The target is a DUF4843 domain-containing protein from Chitinophagaceae.

Target sequence: MKKITHIITMLVMILSLSSCFKNYDERYQYTASTIEFENAVSVSKAAGKNYPILPTKQKPSSGVVKYRVNFFGAQPTEDVALSFRVVSGETTAVEGTDYRLPNGTTFTVSKGSSFGYVEVEALNTLTGTPLLVLELTGTDKVKTADLYKTIGISFAP

Starting minibinder: MEKSGKYTVKNKKEDGKLHRWRGTAKIDGQKYTFPVRARSAEEAVRIVRKKFGVSEDVQIEIYVMN

Predicted starting complex, target first:
């Protein structure tokens, strides 16, 4: 059965070839990076939601808050620009009133790092606890972890 | 026998519960970071090797995320 024979020496080095090394398309997985919110890992999902609503409410005194994004796969050899979106169907917070996004809907994973930071500035919420729901978006090379791609951020006066 | 191979533990939480861990390895001159859920550092390393095809002779740094 060992018919991959003429290149035996190369097999030792490039053992992606080696089905014996559990290469069930692992090569494909090696080339894909993934991102997730750290808080989506550490905080339980809210009732009836597929994302957590973070328990700390953001107030005017909170200022700019950084929400860490974990980056898996090959660490970047140059800065990687990534993005997120506001989930309009789940969001009740109003941009310009309750929050602003200092860097828009983008963030960066610096070269040599495994982390990025989504920045949200708490503004002057007057009443209630409006909710901002953020969802990481993917690229061709950087996929999202479906279970951990979304967080809810509450504001308060 | 499938031992965990060469690894280093940076921090750990081994209270019998599942936690999310991060493994880091250098493969072909490039650093990789792997997510895994496990109850111990040793289990986390074994899963990383199996799931991502990381050879036993590759050093893995492993640590709990939370």

All structures and binding changes described here are computational predictions, not laboratory measurements.

## Variant 1: R37D

The predicted effect of R37D is strongly positive. Binder residue 37, on the third strand, only grazes target Tyr148, whether as arginine or aspartate. The binder shifts, and its Phe34 stops packing against target Tyr30. These contacts do not explain why reversing the charge helps. R37D is carried forward.

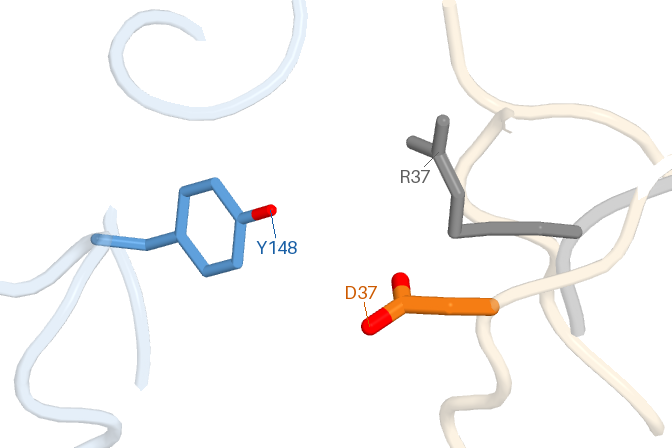
R37D beside target Tyr148, with the old side chain gray, the new one orange and target residues blue. Dashes in these pictures mark polar contacts in a single prediction; the text counts only contacts that most of the models share.

## Variant 2: R20E + K31R

R20E + K31R has a large negative predicted effect. In the best design so far, second-strand Arg20 forms a salt bridge with target Glu36 and lies against target Val41 and Tyr148, while third-strand Lys31 hydrogen-bonds to target Gln75, backbone to backbone. The variant cannot be placed reliably on the target. Glu20 could plausibly repel Glu36, although the two replacements are not separated here. Both are dropped.

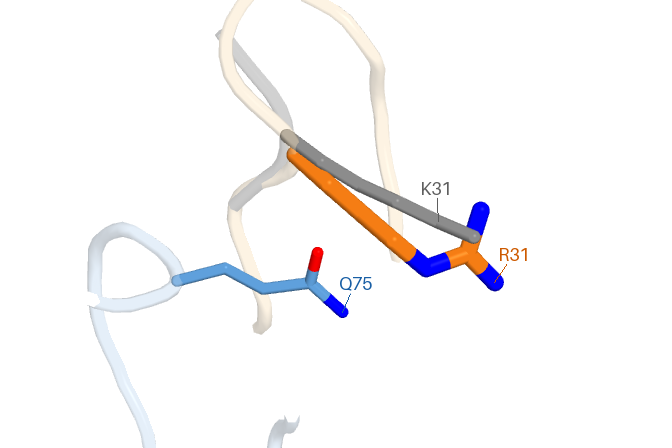
K31R with target Gln75, the variant overlaid on the earlier design's pose.

## Variant 3: K50R

For K50R, the predicted effect is neutral. Neither lysine nor arginine at this position in the binder's helix makes a consistent target contact, and the positive charge is conserved. Lys50 stays.

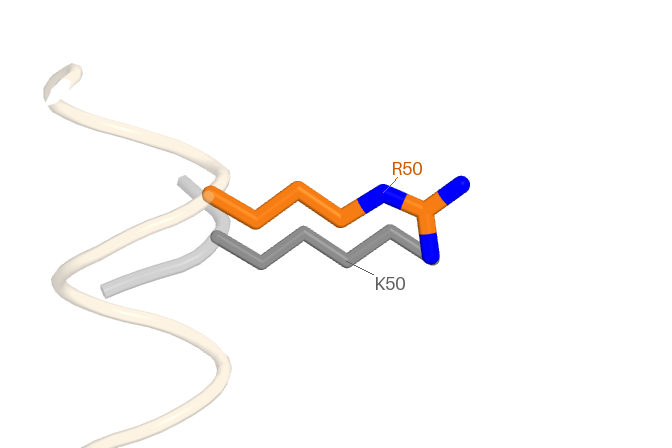
K50R, with no target residue near enough to draw.

## Variant 4: Q30V + F52L

Q30V + F52L leaves predicted binding essentially unchanged. On the binder's third strand, Gln30 rests against target Ala74, which the shorter valine hardly reaches. In the helix, leucine gives up the marginal contact of Phe52 with target Tyr28. The pose shifts, and binder Arg22 comes away from target Phe72. These contacts appear dispensable, but the pair offers no gain and is not kept.

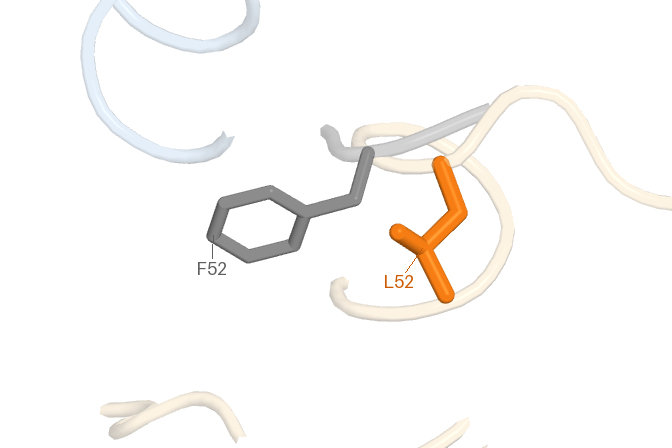
F52L, with the old binder overlaid on the new pose and no target residue near enough to draw.

## Variant 5: F34W + P35V

The predicted effect of F34W + P35V is also neutral. On the third strand, Phe34 only brushes target Phe72, whereas the larger tryptophan packs against target Tyr30 and hydrogen-bonds to its backbone. Val35 contacts Phe72 as Pro35 does.

As the binder shifts, its Thr33 gains contact with Phe72 but loses a hydrogen bond to the backbone of target Phe71. Binder Tyr32 and Met65 separate from target Gly73 and Phe72, respectively, and binder Arg22 approaches the like-charged target Arg68. Gains and losses may cancel, and neither replacement is retained.

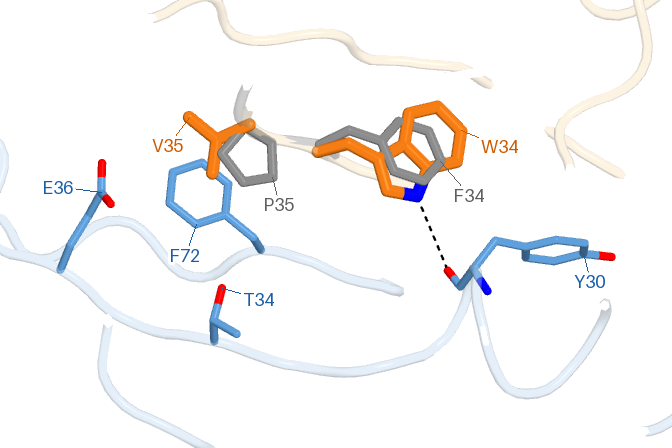
F34W + P35V with target Tyr30, Thr34, Glu36 and Phe72.

## Variant 6: P35A + F52Y

With P35A + F52Y, the predicted effect is negative. Binder Ala35 preserves proline's contact with target Phe72, and Tyr52 engages target Tyr28 more fully than phenylalanine does. The pose moves, however. Binder Arg22 trades its hydrogen bond to target Asn70 and its contact with target Phe115 for a salt bridge with target Glu38. Binder Met65 leaves Phe72, while Asp37 gains packing and a hydrogen bond with target Tyr148. The new contacts apparently fail to compensate. Neither replacement can be singled out, and both are discarded.

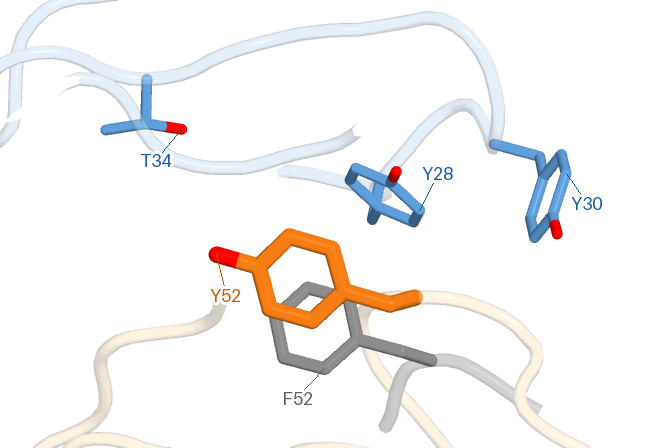
F52Y with target Tyr28, Tyr30 and Thr34.

## Variant 7: K31P + Y32W

K31P + Y32W has a positive predicted effect. Both third-strand residues keep their partners: Pro31 retains the packing and backbone hydrogen bond with target Gln75, and Trp32 lies against target Tyr30, Gly73 and Ala74, as tyrosine does. Proline may stiffen the strand in a suitable shape, and the broader indole may cover this patch better, but their contributions cannot be separated. The pair joins R37D in the best design so far.

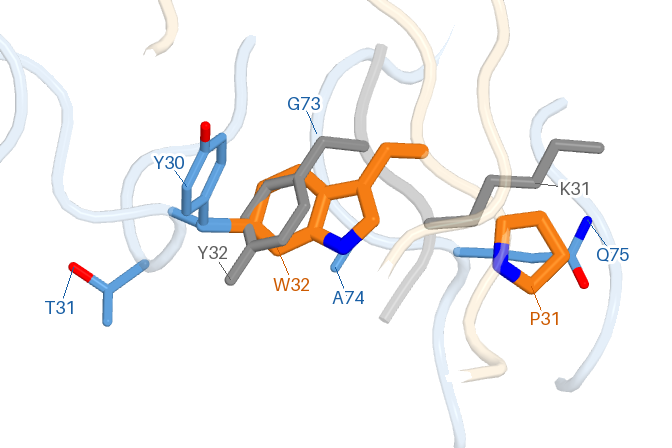
K31P + Y32W with target Tyr30, Thr31, Gly73, Ala74 and Gln75.

## Variant 8: R20N

R20N is strongly negative in its predicted effect. The short, neutral asparagine still touches target Val41 and hydrogen-bonds to target Tyr148, but cannot reproduce arginine's salt bridge with target Glu36. In the shifted pose, binder Arg22 takes over that bridge and leaves target Phe115. Binder Thr33 exchanges its bond to the target Phe71 backbone for contact with Phe72, and binder Phe52 loses target Tyr28. A bridge from a neighbor thus seems a poor substitute, and Arg20 stays.

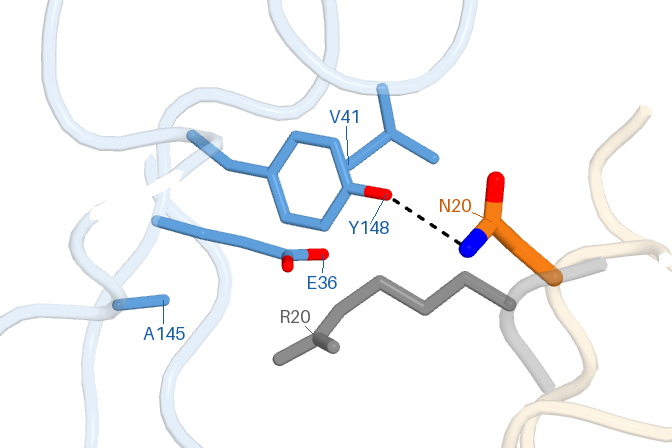
R20N with target Glu36, Val41, Ala145 and Tyr148.

## Variant 9: F34M

The predicted effect of F34M is negative. Both side chains only skim target Phe72, and the one contact lost is between binder Phe52 and target Tyr28. Flexible methionine may support the third strand less well than an aromatic ring, though the contacts do not establish this. Phe34 is retained.

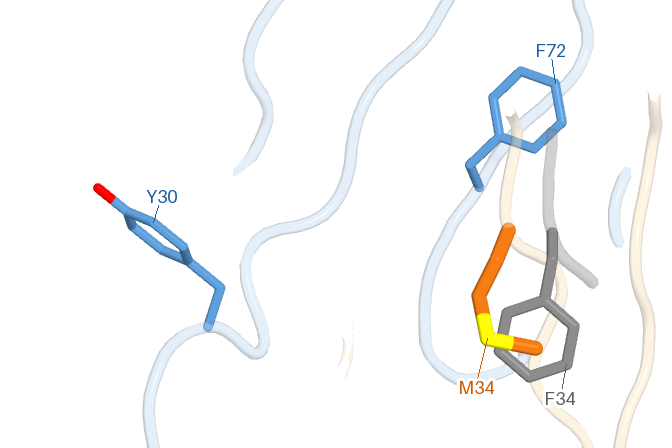
F34M with target Tyr30 and Phe72.

## Variant 10: R20L

R20L carries a large negative predicted effect, and no dependable binding pose emerges. Leucine could in principle suit target Val41 and Tyr148, but it has no charge to offer target Glu36. Hydrophobicity alone seems insufficient here, and the replacement is dropped.

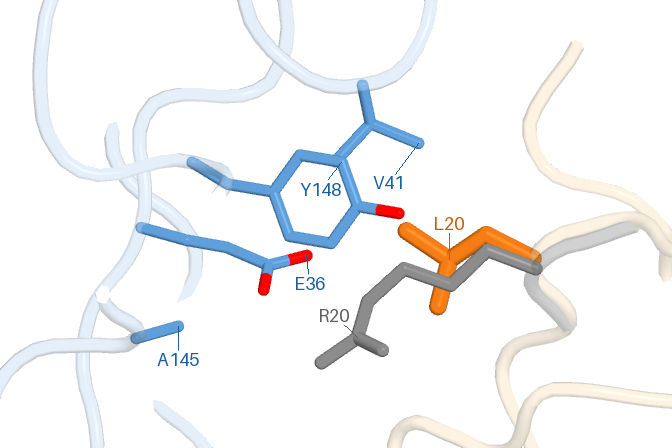
R20L with target Glu36, Val41, Ala145 and Tyr148, the variant overlaid on the earlier design's pose.

## Variant 11: K12T

K12T makes no appreciable difference to predicted binding. This binder loop position has no stable target contact with either side chain. Binder Phe52 again loses target Tyr28, this time without a penalty, suggesting that this contact matters little. Lys12 stays.

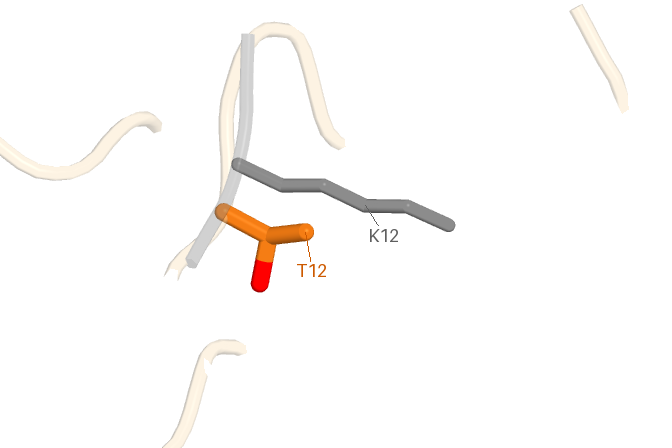
K12T, with no target residue near enough to draw.

## Variant 12: R20Y

For R20Y, the predicted effect is strongly negative. The complex has no reliable pose. Tyrosine offers bulk and a hydroxyl, but cannot form a salt bridge with target Glu36. Like glutamate, asparagine and leucine, it lacks arginine's combination of reach and positive charge, which this site appears to need. It is not adopted.

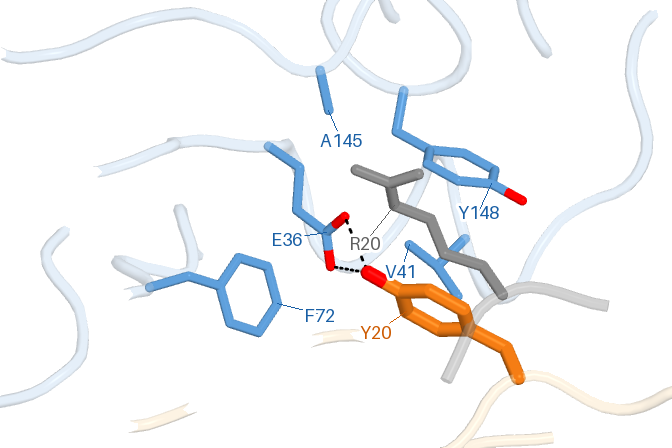
R20Y with target Glu36, Val41, Phe72, Ala145 and Tyr148.

## Variant 13: K51E

The predicted effect of K51E is negligible. Lys51, in the binder's helix, just reaches target Tyr28. Glutamate makes no lasting contact, and neighboring Phe52 also parts from Tyr28. This edge of the interface seems indifferent to the charge reversal, and Lys51 remains.

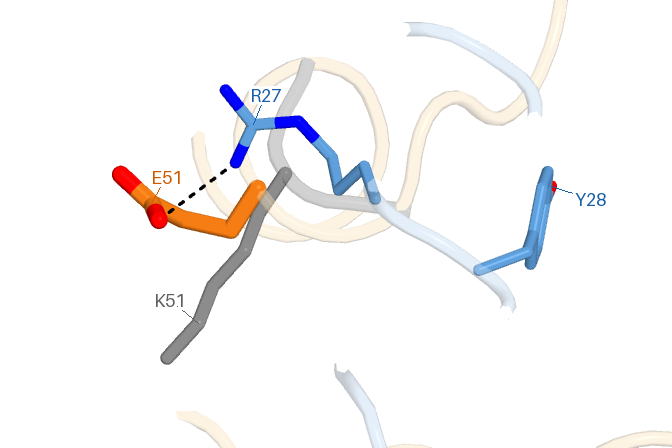
K51E with target Arg27 and Tyr28.

## Variant 14: K50R + K51E

Together, K50R + K51E have a neutral predicted effect, as each does alone. Binder Arg50 loses lysine's faint contact with target Tyr28. Glu51 brushes Tyr28 and target Arg27, but forms no salt bridge despite the complementary charge. The best design so far is unchanged.

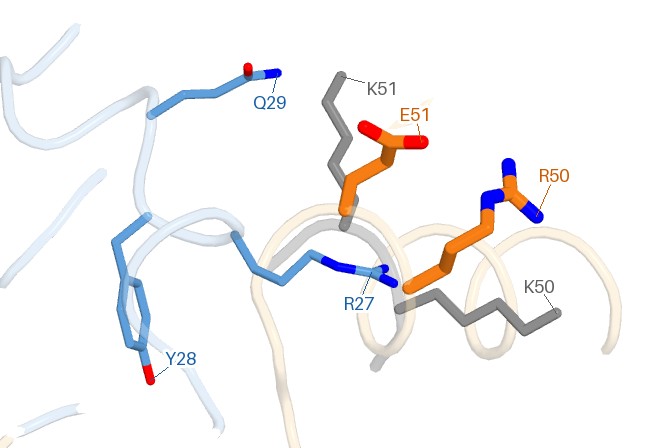
K50R + K51E with target Arg27, Tyr28 and Gln29.

## Variant 15: R22I

R22I has a negative predicted effect. Arg22, on the second strand, hydrogen-bonds to target Asn70 and lies against target Phe115. The shorter, nonpolar isoleucine does neither and contacts target Phe72 instead. With the accompanying shift, binder Met65 moves from Phe72 to target Glu38, and binder Phe52 leaves target Tyr28. Arginine's length and polar tip probably suit this mixed surface better, and it is kept.

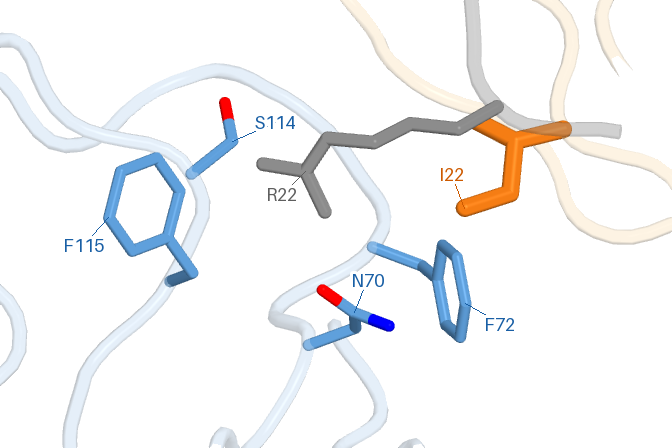
R22I with target Asn70, Phe72, Ser114 and Phe115.

## Variant 16: M65K

With M65K, the predicted effect is large and negative. Met65, in the binder's C-terminal loop, nestles against target Val41 and Phe72. Lysine abandons both for a salt bridge with target Glu38, which binder Arg22 also engages as the pose shifts. Arg22 loses target Phe115, binder Asn66 loses its hydrogen bond to the Val41 backbone, and binder Phe52 loses target Tyr28. The added charge pairs apparently cannot make up for the hydrophobic packing, so Met65 stays.

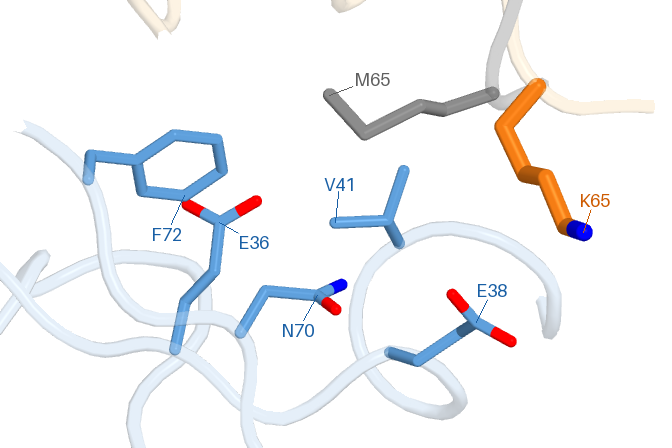
M65K with target Glu36, Glu38, Val41, Asn70 and Phe72.

## Variant 17: P35T

The predicted effect is negative for P35T. Threonine still meets target Phe72, but the binder repositions. Its Arg22 leaves target Phe115 and pairs with Glu38, Thr33 trades its bond to the target Phe71 backbone for contact with Phe72, Asp37 hydrogen-bonds to target Tyr148, and Phe52 loses target Tyr28. The movement of Arg22 resembles that in the alanine-containing variant 6. Since valine is tolerated alongside Trp34, nonpolar bulk may matter more here than the proline ring itself. Pro35 is retained.

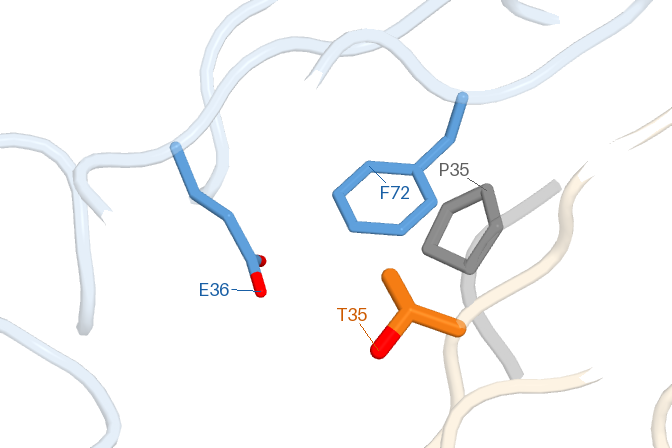
P35T with target Glu36 and Phe72.

## Variant 18: F34Y

F34Y produces a strongly negative predicted effect. Like phenylalanine, tyrosine makes only glancing contact with target Phe72. Elsewhere, binder Asn66 loses its packing and hydrogen bond with target Val41, and binder Phe52 loses target Tyr28. The added hydroxyl may be poorly accommodated, but the local contacts do not account for so large a penalty. The replacement is dropped.

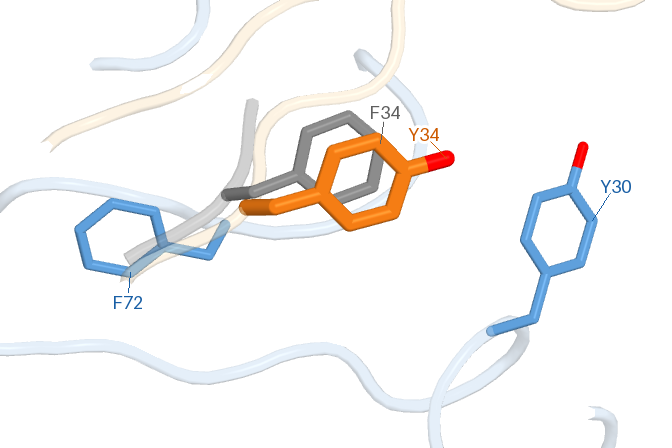
F34Y with target Tyr30 and Phe72.

## Final design and target preferences

The best design overall is variant 7, carrying R37D + K31P + Y32W. Its interface is modelled with confidence, and its predicted binding is far better than that of the starting design.

Final sequence: MEKSGKYTVKNKKEDGKLHRWRGTAKIDGQPWTFPVDARSAEEAVRIVRKKFGVSEDVQIEIYVMN

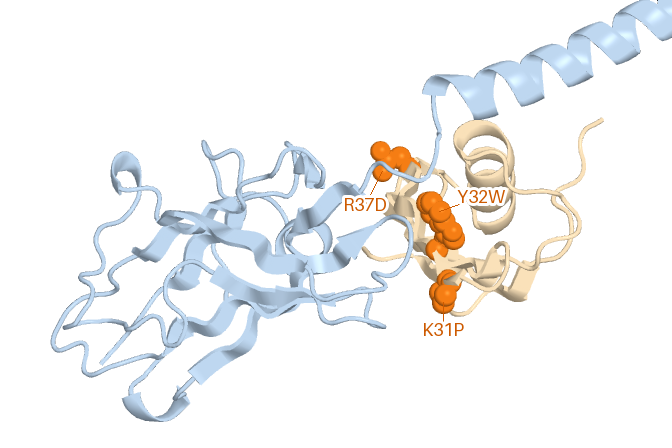
The final complex, with the target pale blue, the binder pale orange and side chains that differ from the start as orange spheres.

The predictions favor a binder whose third strand runs along target Phe71 to Gln75, with binder residues 30, 31 and 33 hydrogen-bonding to the target backbone. Pro31 and Trp32 are favored as a pair, placing a broad aromatic ring against target Tyr30, Gly73 and Ala74. Binder position 20 calls for a long, positive arginine at target Glu36, and position 22 for another that spans target Asn70 and Phe115. Nonpolar Pro35 and Met65 cover target Phe72, with Met65 and Asn66 also engaging target Val41. Aspartate is strongly preferred to arginine at binder position 37, and phenylalanine to methionine or tyrosine at 34, for reasons the contacts leave open.

The predictions argue against removing either interface arginine, placing threonine at binder position 35, or trading the hydrophobic contacts of Met65 for a salt bridge with target Glu38. The replacements tried at binder positions 12, 50 and 51 offer no predicted benefit.